User: The target is a helix-turn-helix transcriptional regulator from Luteibacter: MPKRQTGTASIHSEEYKAFCGFLAETRVAQGITQVELARRLGVSQPYISHVEKGDVRVDPIQLIRWLEQCEVDPSEWLVQLYARVQRIKPGRRLR

The starting antibody Fv is: VH: QVQLQESGAEVMKPGASVKISCKATGYDFTFFELEWVKQRPGHGLEWIGEIDIFLKKLYYNEKFKGKATFTADTSSNTAYMQLSSLTSEDSAVYYCARYALVRHYWGQGTTLTVSS VL: DIELTQSPATLSVTPGDSVSLSCRASQSVWLLMHWYQQKSHESPRLLIKYSHFKPSGIPSRFSGSGSGTDFTLSINSVETEDFGMYFCQQLFGSPSTFGGGTKLEIK

Here is the predicted structure of the unmutated complex.
């Protein structure tokens, strides 16, 4: 029997924590406040804060829009996210 | 601008320990991921490991476990690598390097000479 | 450990020549390959990140390509300041590893 995928567990995992930290880092590195990013995305500032803390999940399309509004190439960002995830544990997780 | 400033050159005796510092300026230390790299003539570049301040994680190359110890002081934006039980094989230039999305920074290098 | 083999070990060229430097990994590293330039008595300088992304401030004559096991750094019309050592680094496996380098020297 195939093992059950634990999607909820991933939101609380070290990998998901790294994802959220990298989102916050990306915004800060570009000099963009949570208020300004909220304005660019048409959402509230508390929403930005909850996403960056890992309280609210973003879907892949919202992630692309988020990164574009941070003026960051989504494809490069994803490659770097993968690199960060690979470093959290010895060896590869996604093989 | 972001800079990584390493501590100065060291001359040490075998068996001693040394602590190399890497001070970051111009960036939020909270998101600090820092690698340590060793370079010896004839042996190329070797990755020693990484400290991730945000995740509070340390990753060591197995070759350097027990040799290198990473710490950080967030109040001074400074990362440290301690090398213990020094031998002549520890004579090298040691770099700290910061790996970030927008910019990548290398310290200027710390030359360590271990001699009797 | 993932071994990186750089070739050639030395590349002698005249300014204005276009060149390609090779880095081959012992197993797939996907896109997680960086290229560095190091001049004598200096720290490494990142030229290419993640196979083909170019950091701000890197001249347009530098480009990277490849994925999996085979990676290339290309220099279109070598300039005199380009002479020095070139290293690749993989970030896929633990430990991260470096290639042995290619020396780019004047002919």
């Amino acid at each position: 029997m195939p093992k059950r995928q634990t999607g909820t567990a991933s939101i609380h995992s070290e990998e998901y924590k790294a994802f959220c930290g990298f989102l916050a880092e990306t915004r800060v590195a570009q000099g963009i406040t949570q208020v300004e990013l909220a304005r660019r995305l048409g959402v509230s500032q508390p929403y930005i804060s909850h996403v960056e803390k890992g309280d609210v999940r973003v879907d892949p399309i919202q992630l692309i829009r988020w990164l574009e509004q941070c003026e960051v190439d989504p494809s490069e960002w994803l490659v770097q996210l993968y690199a960060r995830v690979q470093r959290i544990k010895p060896g590869r997780r996604l093989r | 601008q972001v800079q990584l400033q390493e501590s100065g050159a060291e001359v040490m005796k075998p068996g001693a320990s040394v602590k190399i510092s890497c001070k970051a300026t111009g960036y939020d230390f909270t998101f600090f991921e820092l690698e340590w790299v060793k370079q010896r003539p004839g042996h190329g570049l070797e990755w020693i490991g990484e400290i991730d301040i945000f995740l509070k994680k340390l990753y060591y190359n197995e070759k350097f476990k027990g040799k290198a110890t990473f710490t950080a002081d967030t109040s001074s934006n400074t990362a440290y690598m301690q090398l213990s039980s020094l031998t002549s094989e520890d004579s090298a230039v040691y770099y700290c390097a910061r790996y970030a999305l927008v910019r990548h920074y290398w310290g200027q290098g710390t030359t360590l000479t271990v001699s009797s | 450990d993932i071994e990186l083999t750089q070739s050639p070990a030395t590349l002698s060229v005249t300014p204005g020549d276009s060149v390609s430097l090779s880095c081959r990994a012992s197993q797939s590293v996907w896109l997680l390959m960086h290229w560095y330039q190091q001049k004598s008595h200096e720290s490494p300088r990142l030229l290419i990140k993640y196979s083909h992304f170019k950091p701000s401030g890197i001249p347009s004559r530098f480009s990277g390509s490849g994925s999996g096991t085979d990676f290339t750094l290309s220099i279109n019309s070598v300039e005199t300041e380009d002479f020095g050592m070139y290293f690749c680094q993989q970030l896929f496996g633990s430990p991260s590893t470096f290639g042995g380098g290619t020396k780019l020297e004047i002919k």

Where does it sit?

Advisor: Mainly on the target's helical stretches Glu14 to Gln30 and Ser75 to Ile88. Numbering is sequential along each chain; residues marked VH or VL are the antibody's, and all others are the target's. Every structure and outcome here is a computer prediction, not a measurement. Each step is compared with the incumbent, the best design so far.

User: VH Phe31 touches Ala24 and Glu25, and VH Glu33 forms a salt bridge with Arg84. What about tyrosine and arginine in their respective places?

Advisor: Predicted binding is improved, and both changes stay. The tyrosine lies against Ala24 and Val28, which may suit its ring. The arginine rests on Arg84 despite the positive charges there and on Arg87, so the original salt bridge seems dispensable.

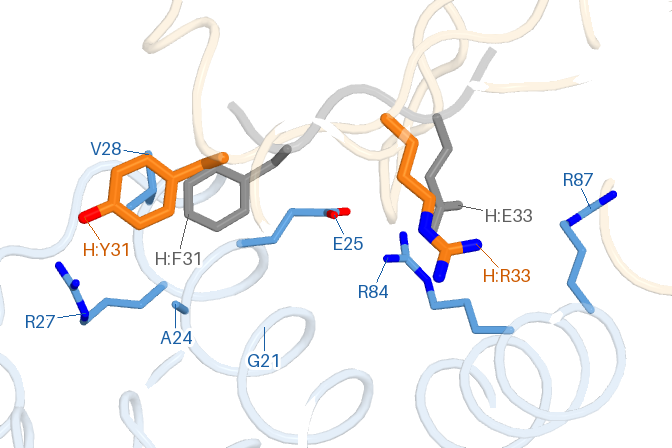
VH Tyr31 and VH Arg33 near Val28 and Arg84, with old side chains gray, new ones orange and target residues blue. Throughout, dashed lines are the polar contacts of just the one model drawn; some don't hold up in repeat predictions, and the text doesn't count them.

User: Next come tryptophan in place of VH Phe54, which covers Gly21, and serine in place of VH Ala100, which grazes Glu25 and Gln80.

Advisor: Computed binding goes up, and both are kept. The tryptophan spans Gly21 and Ala24, whose small size plausibly leaves room for a broad ring. The serine makes little contact, though its share cannot be separated.

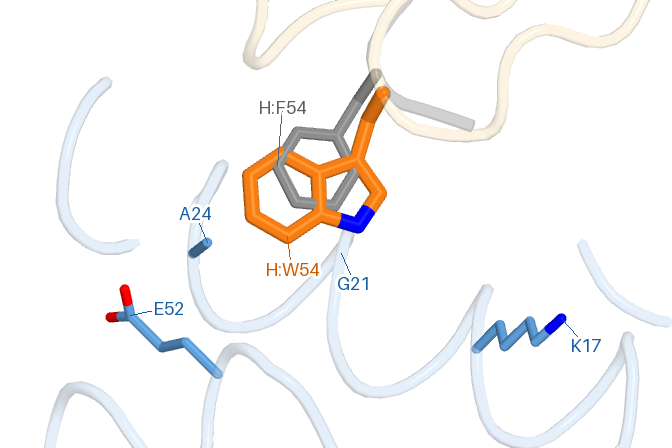
VH Trp54 near Gly21 and Ala24.

User: Suppose lysine replaces VH Arg33 on Arg84, histidine replaces VH Tyr99, which skims Glu25, Gln80 and Arg84, and phenylalanine replaces VL Leu32 on Tyr82 and Ala83?

Advisor: That underperforms in silico. The phenylalanine keeps its partners and the histidine only brushes Glu25. The lysine retains the like charge without the packing, and Arg87 is less well covered, either of which may matter.

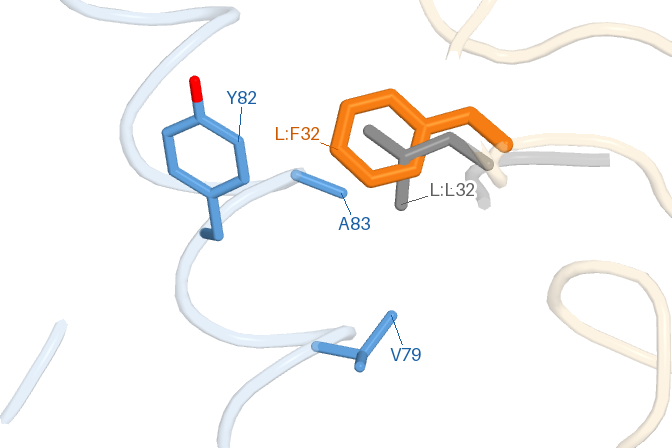
VL Phe32 near Tyr82 and Ala83.

User: What of tryptophan in place of VH Tyr31 (on Ala24 and Val28), leucine in place of VH Arg33 (on Arg84), and phenylalanine in place of VH Leu55 (on Lys17 and Ala18)?

Advisor: Predicted affinity falls sharply. The first two keep their partners, while the phenylalanine trades Ala18 for Gly21 and VH Trp54 loses Ala24. Larger rings may crowd this helix.

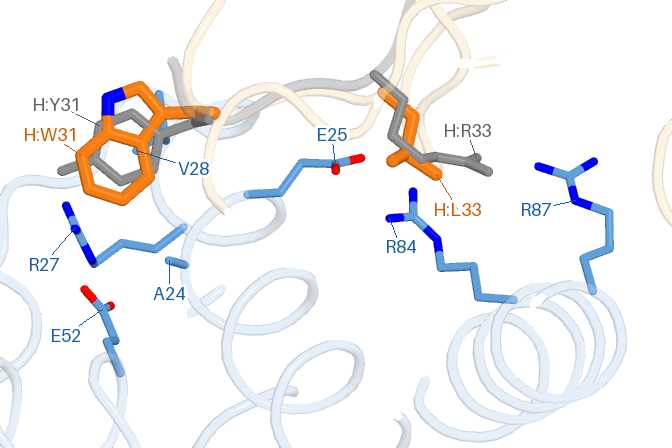
VH Trp31 and VH Leu33 near Val28 and Arg84.

User: And asparagine in place of VH Leu55, on Lys17 and Ala18, with lysine in place of VL Leu91, which grazes Ala83 and Arg87?

Advisor: Computed binding goes down. The asparagine hydrogen-bonds to the Lys17 backbone but leaves Ala18, and the lysine brings positive charge near Arg87. Lost nonpolar contact or repulsion could be responsible.

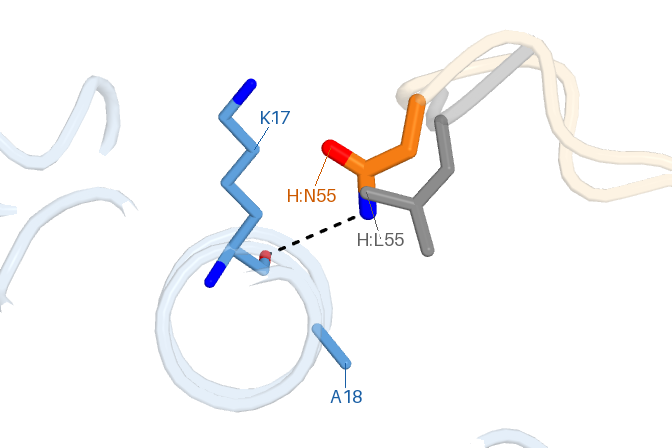
VH Asn55 near Lys17 and Ala18.

User: VH Leu101 nestles among Phe22, Val72, Glu76, Trp77 and Gln80. What if it becomes aspartate, with leucine in place of VH Tyr31, on Ala24 and Val28?

Advisor: Predicted binding is greatly reduced. The aspartate pairs with Arg84 but nears Glu25 and abandons the pocket, while the new leucine misses Val28. A salt bridge probably cannot repay emptying a largely hydrophobic pocket.

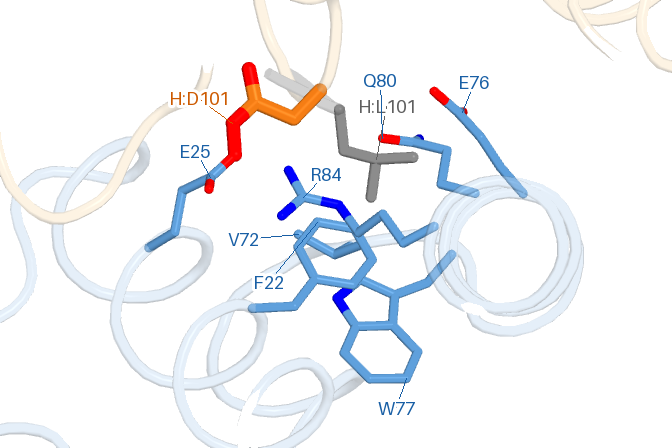
VH Asp101 with Phe22, Trp77 and Arg84.

User: How about valine in place of VH Leu55, on Lys17 and Ala18, and leucine in place of VH Ser100, which has only glancing contacts?

Advisor: The pair underperforms in silico. The valine reaches only Ala18, the leucine meets Glu25, and the antibody shifts, taking VH Tyr31 and VH Phe32 off Val28. Added bulk at VH 100 may force that movement.

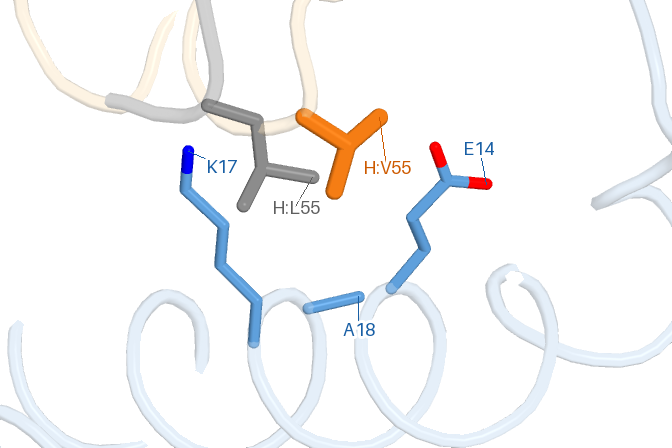
VH Val55 near Lys17 and Ala18.

User: Then phenylalanine in place of VH Leu55, on Lys17 and Ala18, and tyrosine in place of VL Leu32, on Tyr82 and Ala83?

Advisor: Computed binding drops steeply. The phenylalanine adds Gly21, and the tyrosine adds Val79, including a hydrogen bond to its backbone. But VH Trp54 loses Ala24 and VL Trp30 loses Val79, suggesting that the rings displace their neighbors.

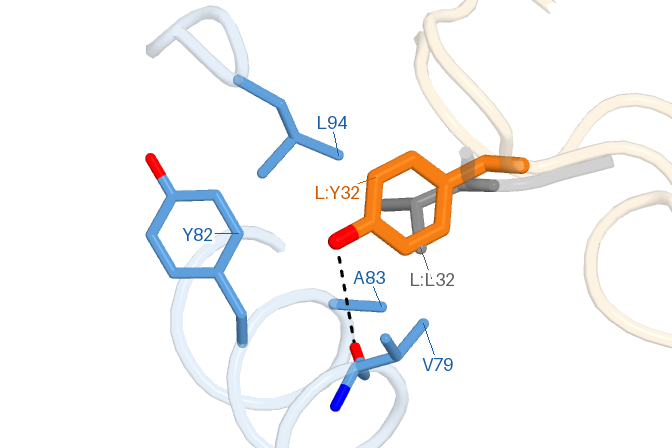
VL Tyr32 near Val79, Tyr82 and Ala83.

User: Consider lysine in place of VH Tyr31 (on Ala24 and Val28), plus leucine in place of both VH Tyr59 (on Arg87) and VL Phe92 (on Tyr82, Gln86 and Arg93).

Advisor: Predicted affinity falls a long way. The lysine loses Val28, VH Leu59 stays on Arg87, and VL Leu92 touches Gln86 and Leu94. Removing these aromatic faces together likely weakens the packing.

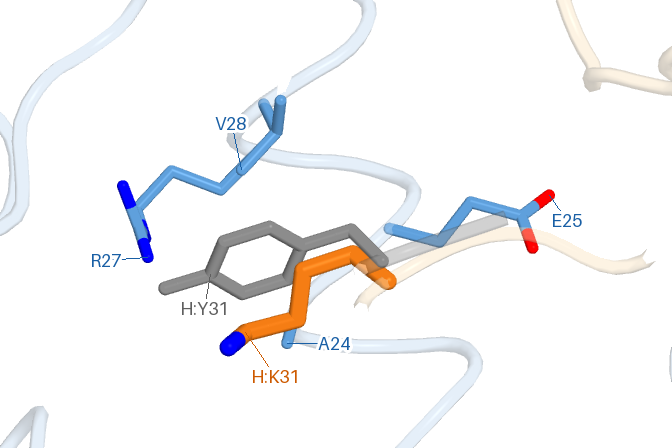
VH Lys31 near Ala24 and Val28.

User: What about just isoleucine in place of VH Leu101, in the pocket by Phe22 and Trp77?

Advisor: It outperforms in silico and joins the incumbent. Isoleucine keeps the leucine's partners and adds Thr26. As the sole change it earns the credit, probably because its branching fits the pocket better.

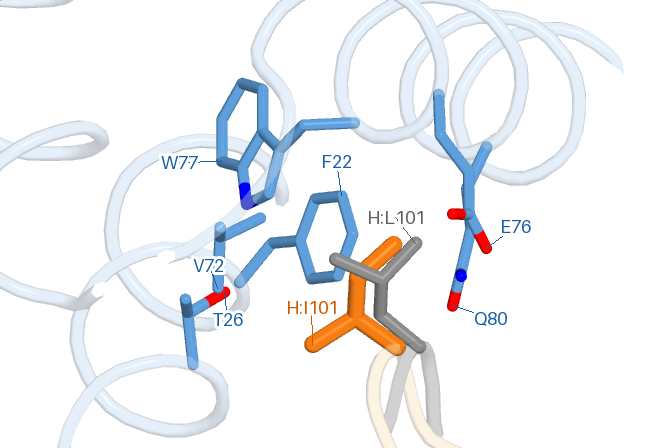
VH Ile101 among Phe22, Thr26, Val72 and Trp77.

User: And leucine in place of VH Val102, on Ala29 and Gln30, with asparagine in place of VL Phe53, on Glu76?

Advisor: Predicted binding is reduced. The leucine keeps the same partners, but the asparagine hardly reaches Glu76, and VL Lys49 stops packing there. Glu76 may need a ring's cover.

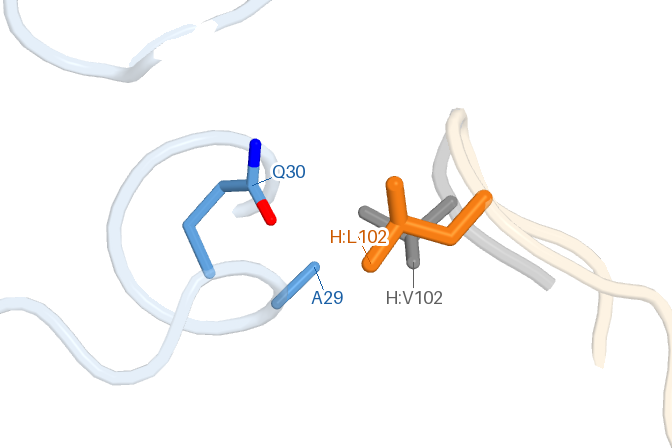
VH Leu102 near Ala29 and Gln30.

User: Now tyrosine in place of VL Phe53 (on Glu76), phenylalanine in place of VL Leu91 (grazing Arg87), and serine in place of VL Pro95 (no steady contact)?

Advisor: Predicted affinity rises, and all three carry forward. The tyrosine stays on Glu76 and hydrogen-bonds to Ser75, the phenylalanine meets Ala83, and the serine's backbone bonds to Arg87. Each could help by adding contact without adding charge.

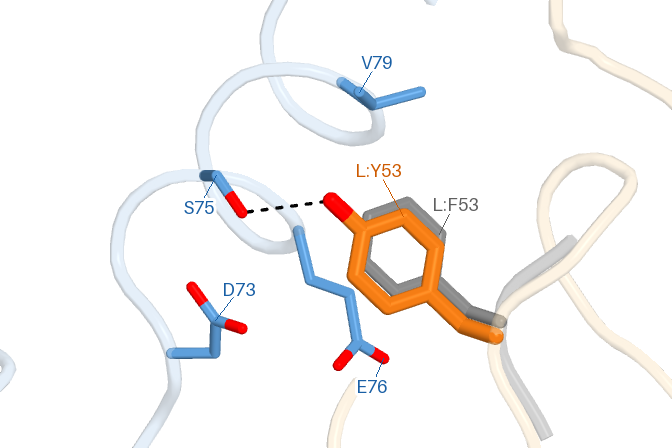
VL Tyr53 near Ser75 and Glu76.

User: What follows from tryptophan in place of VH Tyr31, on Ala24 and Val28, and arginine in place of VH Tyr59, on Arg87?

Advisor: Computed binding goes far down. The tryptophan swaps Val28 for Glu25. The arginine bonds to the Arg87 backbone but sets like charges together. Repulsion and an oversized ring are both plausible causes.

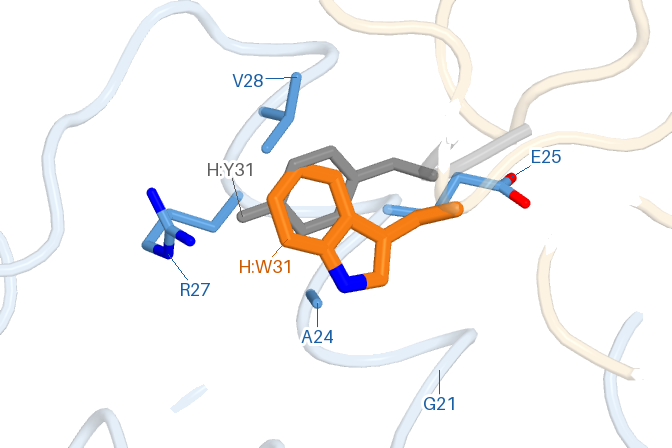
VH Trp31 near Ala24, Glu25 and Val28.

User: Take glycine in place of VH Arg33 (on Arg84), leucine in place of VL Phe92 (on Tyr82, Gln86 and Arg93), and methionine in place of VL Ser95 (backbone bonded to Arg87).

Advisor: Predicted binding is essentially unchanged, so the incumbent stands. The glycine has no steady contact, the leucine keeps only Gln86, and the methionine skims Arg87. Relief from charge repulsion might offset these losses.

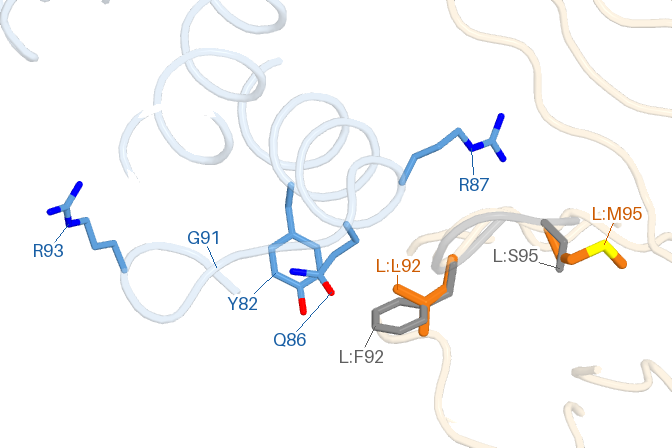
VL Leu92 and VL Met95 near Gln86 and Arg87.

User: How about histidine in place of both VH Leu55 (on Lys17 and Ala18) and VL Tyr50 (on Glu76, Val79 and Gln80), with aspartate in place of VH Tyr59 (on Arg87)?

Advisor: This underperforms in silico. VH His55 bonds to the Lys17 backbone but leaves Ala18, and VL His50 adds a hydrogen bond to Glu76. The aspartate pairs with Arg87 while VH Glu50 loses that salt bridge, so it may merely displace an existing partner.

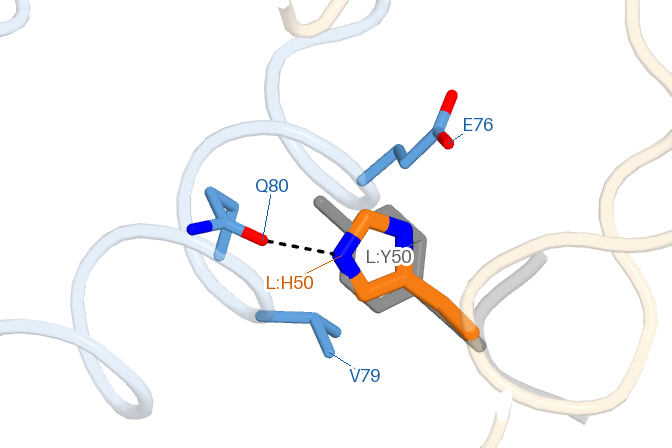
VL His50 near Glu76, Val79 and Gln80.

User: And leucine in place of VH Tyr59, on Arg87, with serine in place of VL Gly93, whose backbone bonds to Arg87?

Advisor: Predicted affinity falls. The leucine still touches Arg87, but the backbone bonds from VL 93 and VL 95 disappear. The loop may need glycine's flexibility, or Arg87 may prefer an aromatic neighbor.

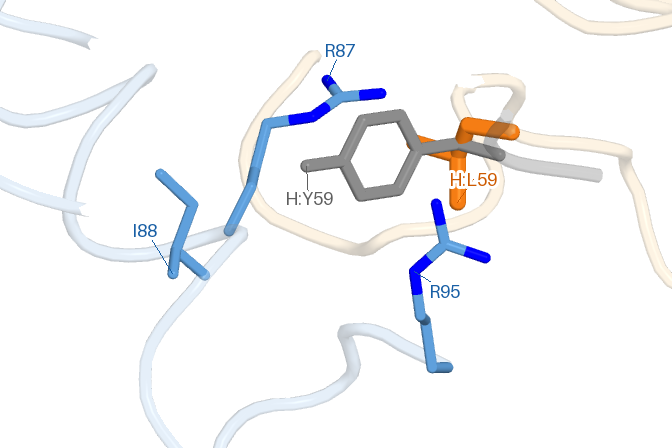
VH Leu59 near Arg87.

User: What about alanine in place of VH Ser100, grazing Glu25 and Ala29, and proline in place of VL Leu32, on Ala83?

Advisor: Computed binding goes down. The alanine makes little contact, while the proline takes Val79 from VL Trp30 and VL Leu31. Its rigid backbone may reshape that loop.

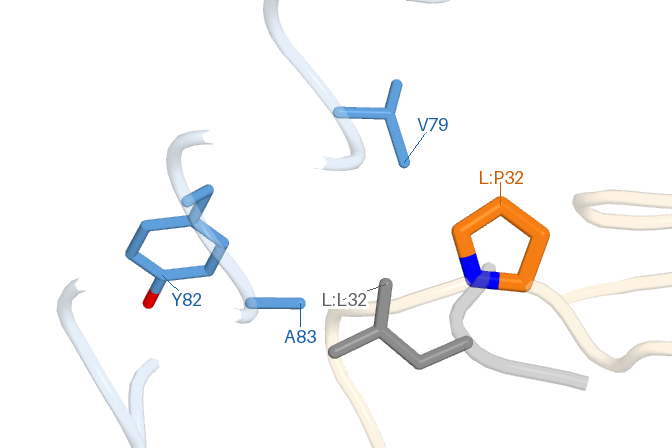
VL Pro32 near Val79 and Ala83.

User: Which design comes out best, and what does this target want?

Advisor: The one combining VH Tyr31, VH Arg33, VH Trp54, VH Ser100, VH Ile101, VL Tyr53, VL Phe91 and VL Ser95. Its predicted binding far exceeds the starting design's: VH: QVQLQESGAEVMKPGASVKISCKATGYDFTYFRLEWVKQRPGHGLEWIGEIDIWLKKLYYNEKFKGKATFTADTSSNTAYMQLSSLTSEDSAVYYCARYSIVRHYWGQGTTLTVSS VL: DIELTQSPATLSVTPGDSVSLSCRASQSVWLLMHWYQQKSHESPRLLIKYSHYKPSGIPSRFSGSGSGTDFTLSINSVETEDFGMYFCQQFFGSSSTFGGGTKLEIK

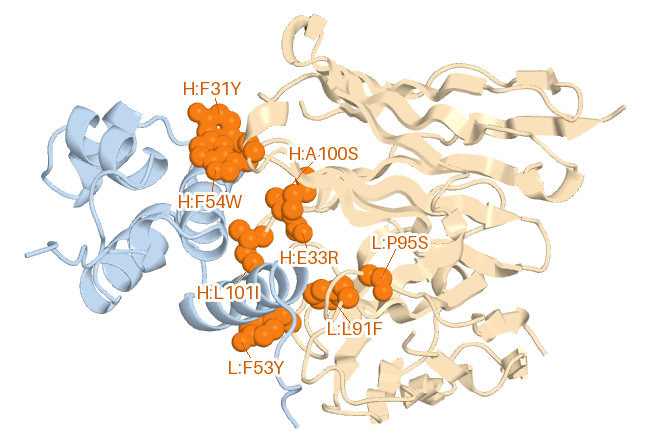
The whole final complex, target pale blue and antibody pale orange, with side chains that differ from the start as orange spheres.

The predictions favor a branched hydrophobic residue, best isoleucine, at VH 101 in the Phe22 and Trp77 pocket. Along the same helix as Phe22, they favor tyrosine at VH 31 over Ala24 and Val28, tryptophan at VH 54 over Gly21, and leucine at VH 55. Across the site, they favor VL Tyr50 and VL Tyr53 around Glu76, and VL Leu32 and VL Phe91 on Ala83. Arg87 appears best held by VH Glu50, VH Tyr59 and the backbone around VL Gly93.

They disfavor charge at VH 101 or VH 59, rings at VH 55 or VL 32, tryptophan at VH 31 and bulk at VH 100, though those changes all come bundled with others. Extra hydrogen bonds or salt bridges tend not to improve computed binding when they cost existing packing.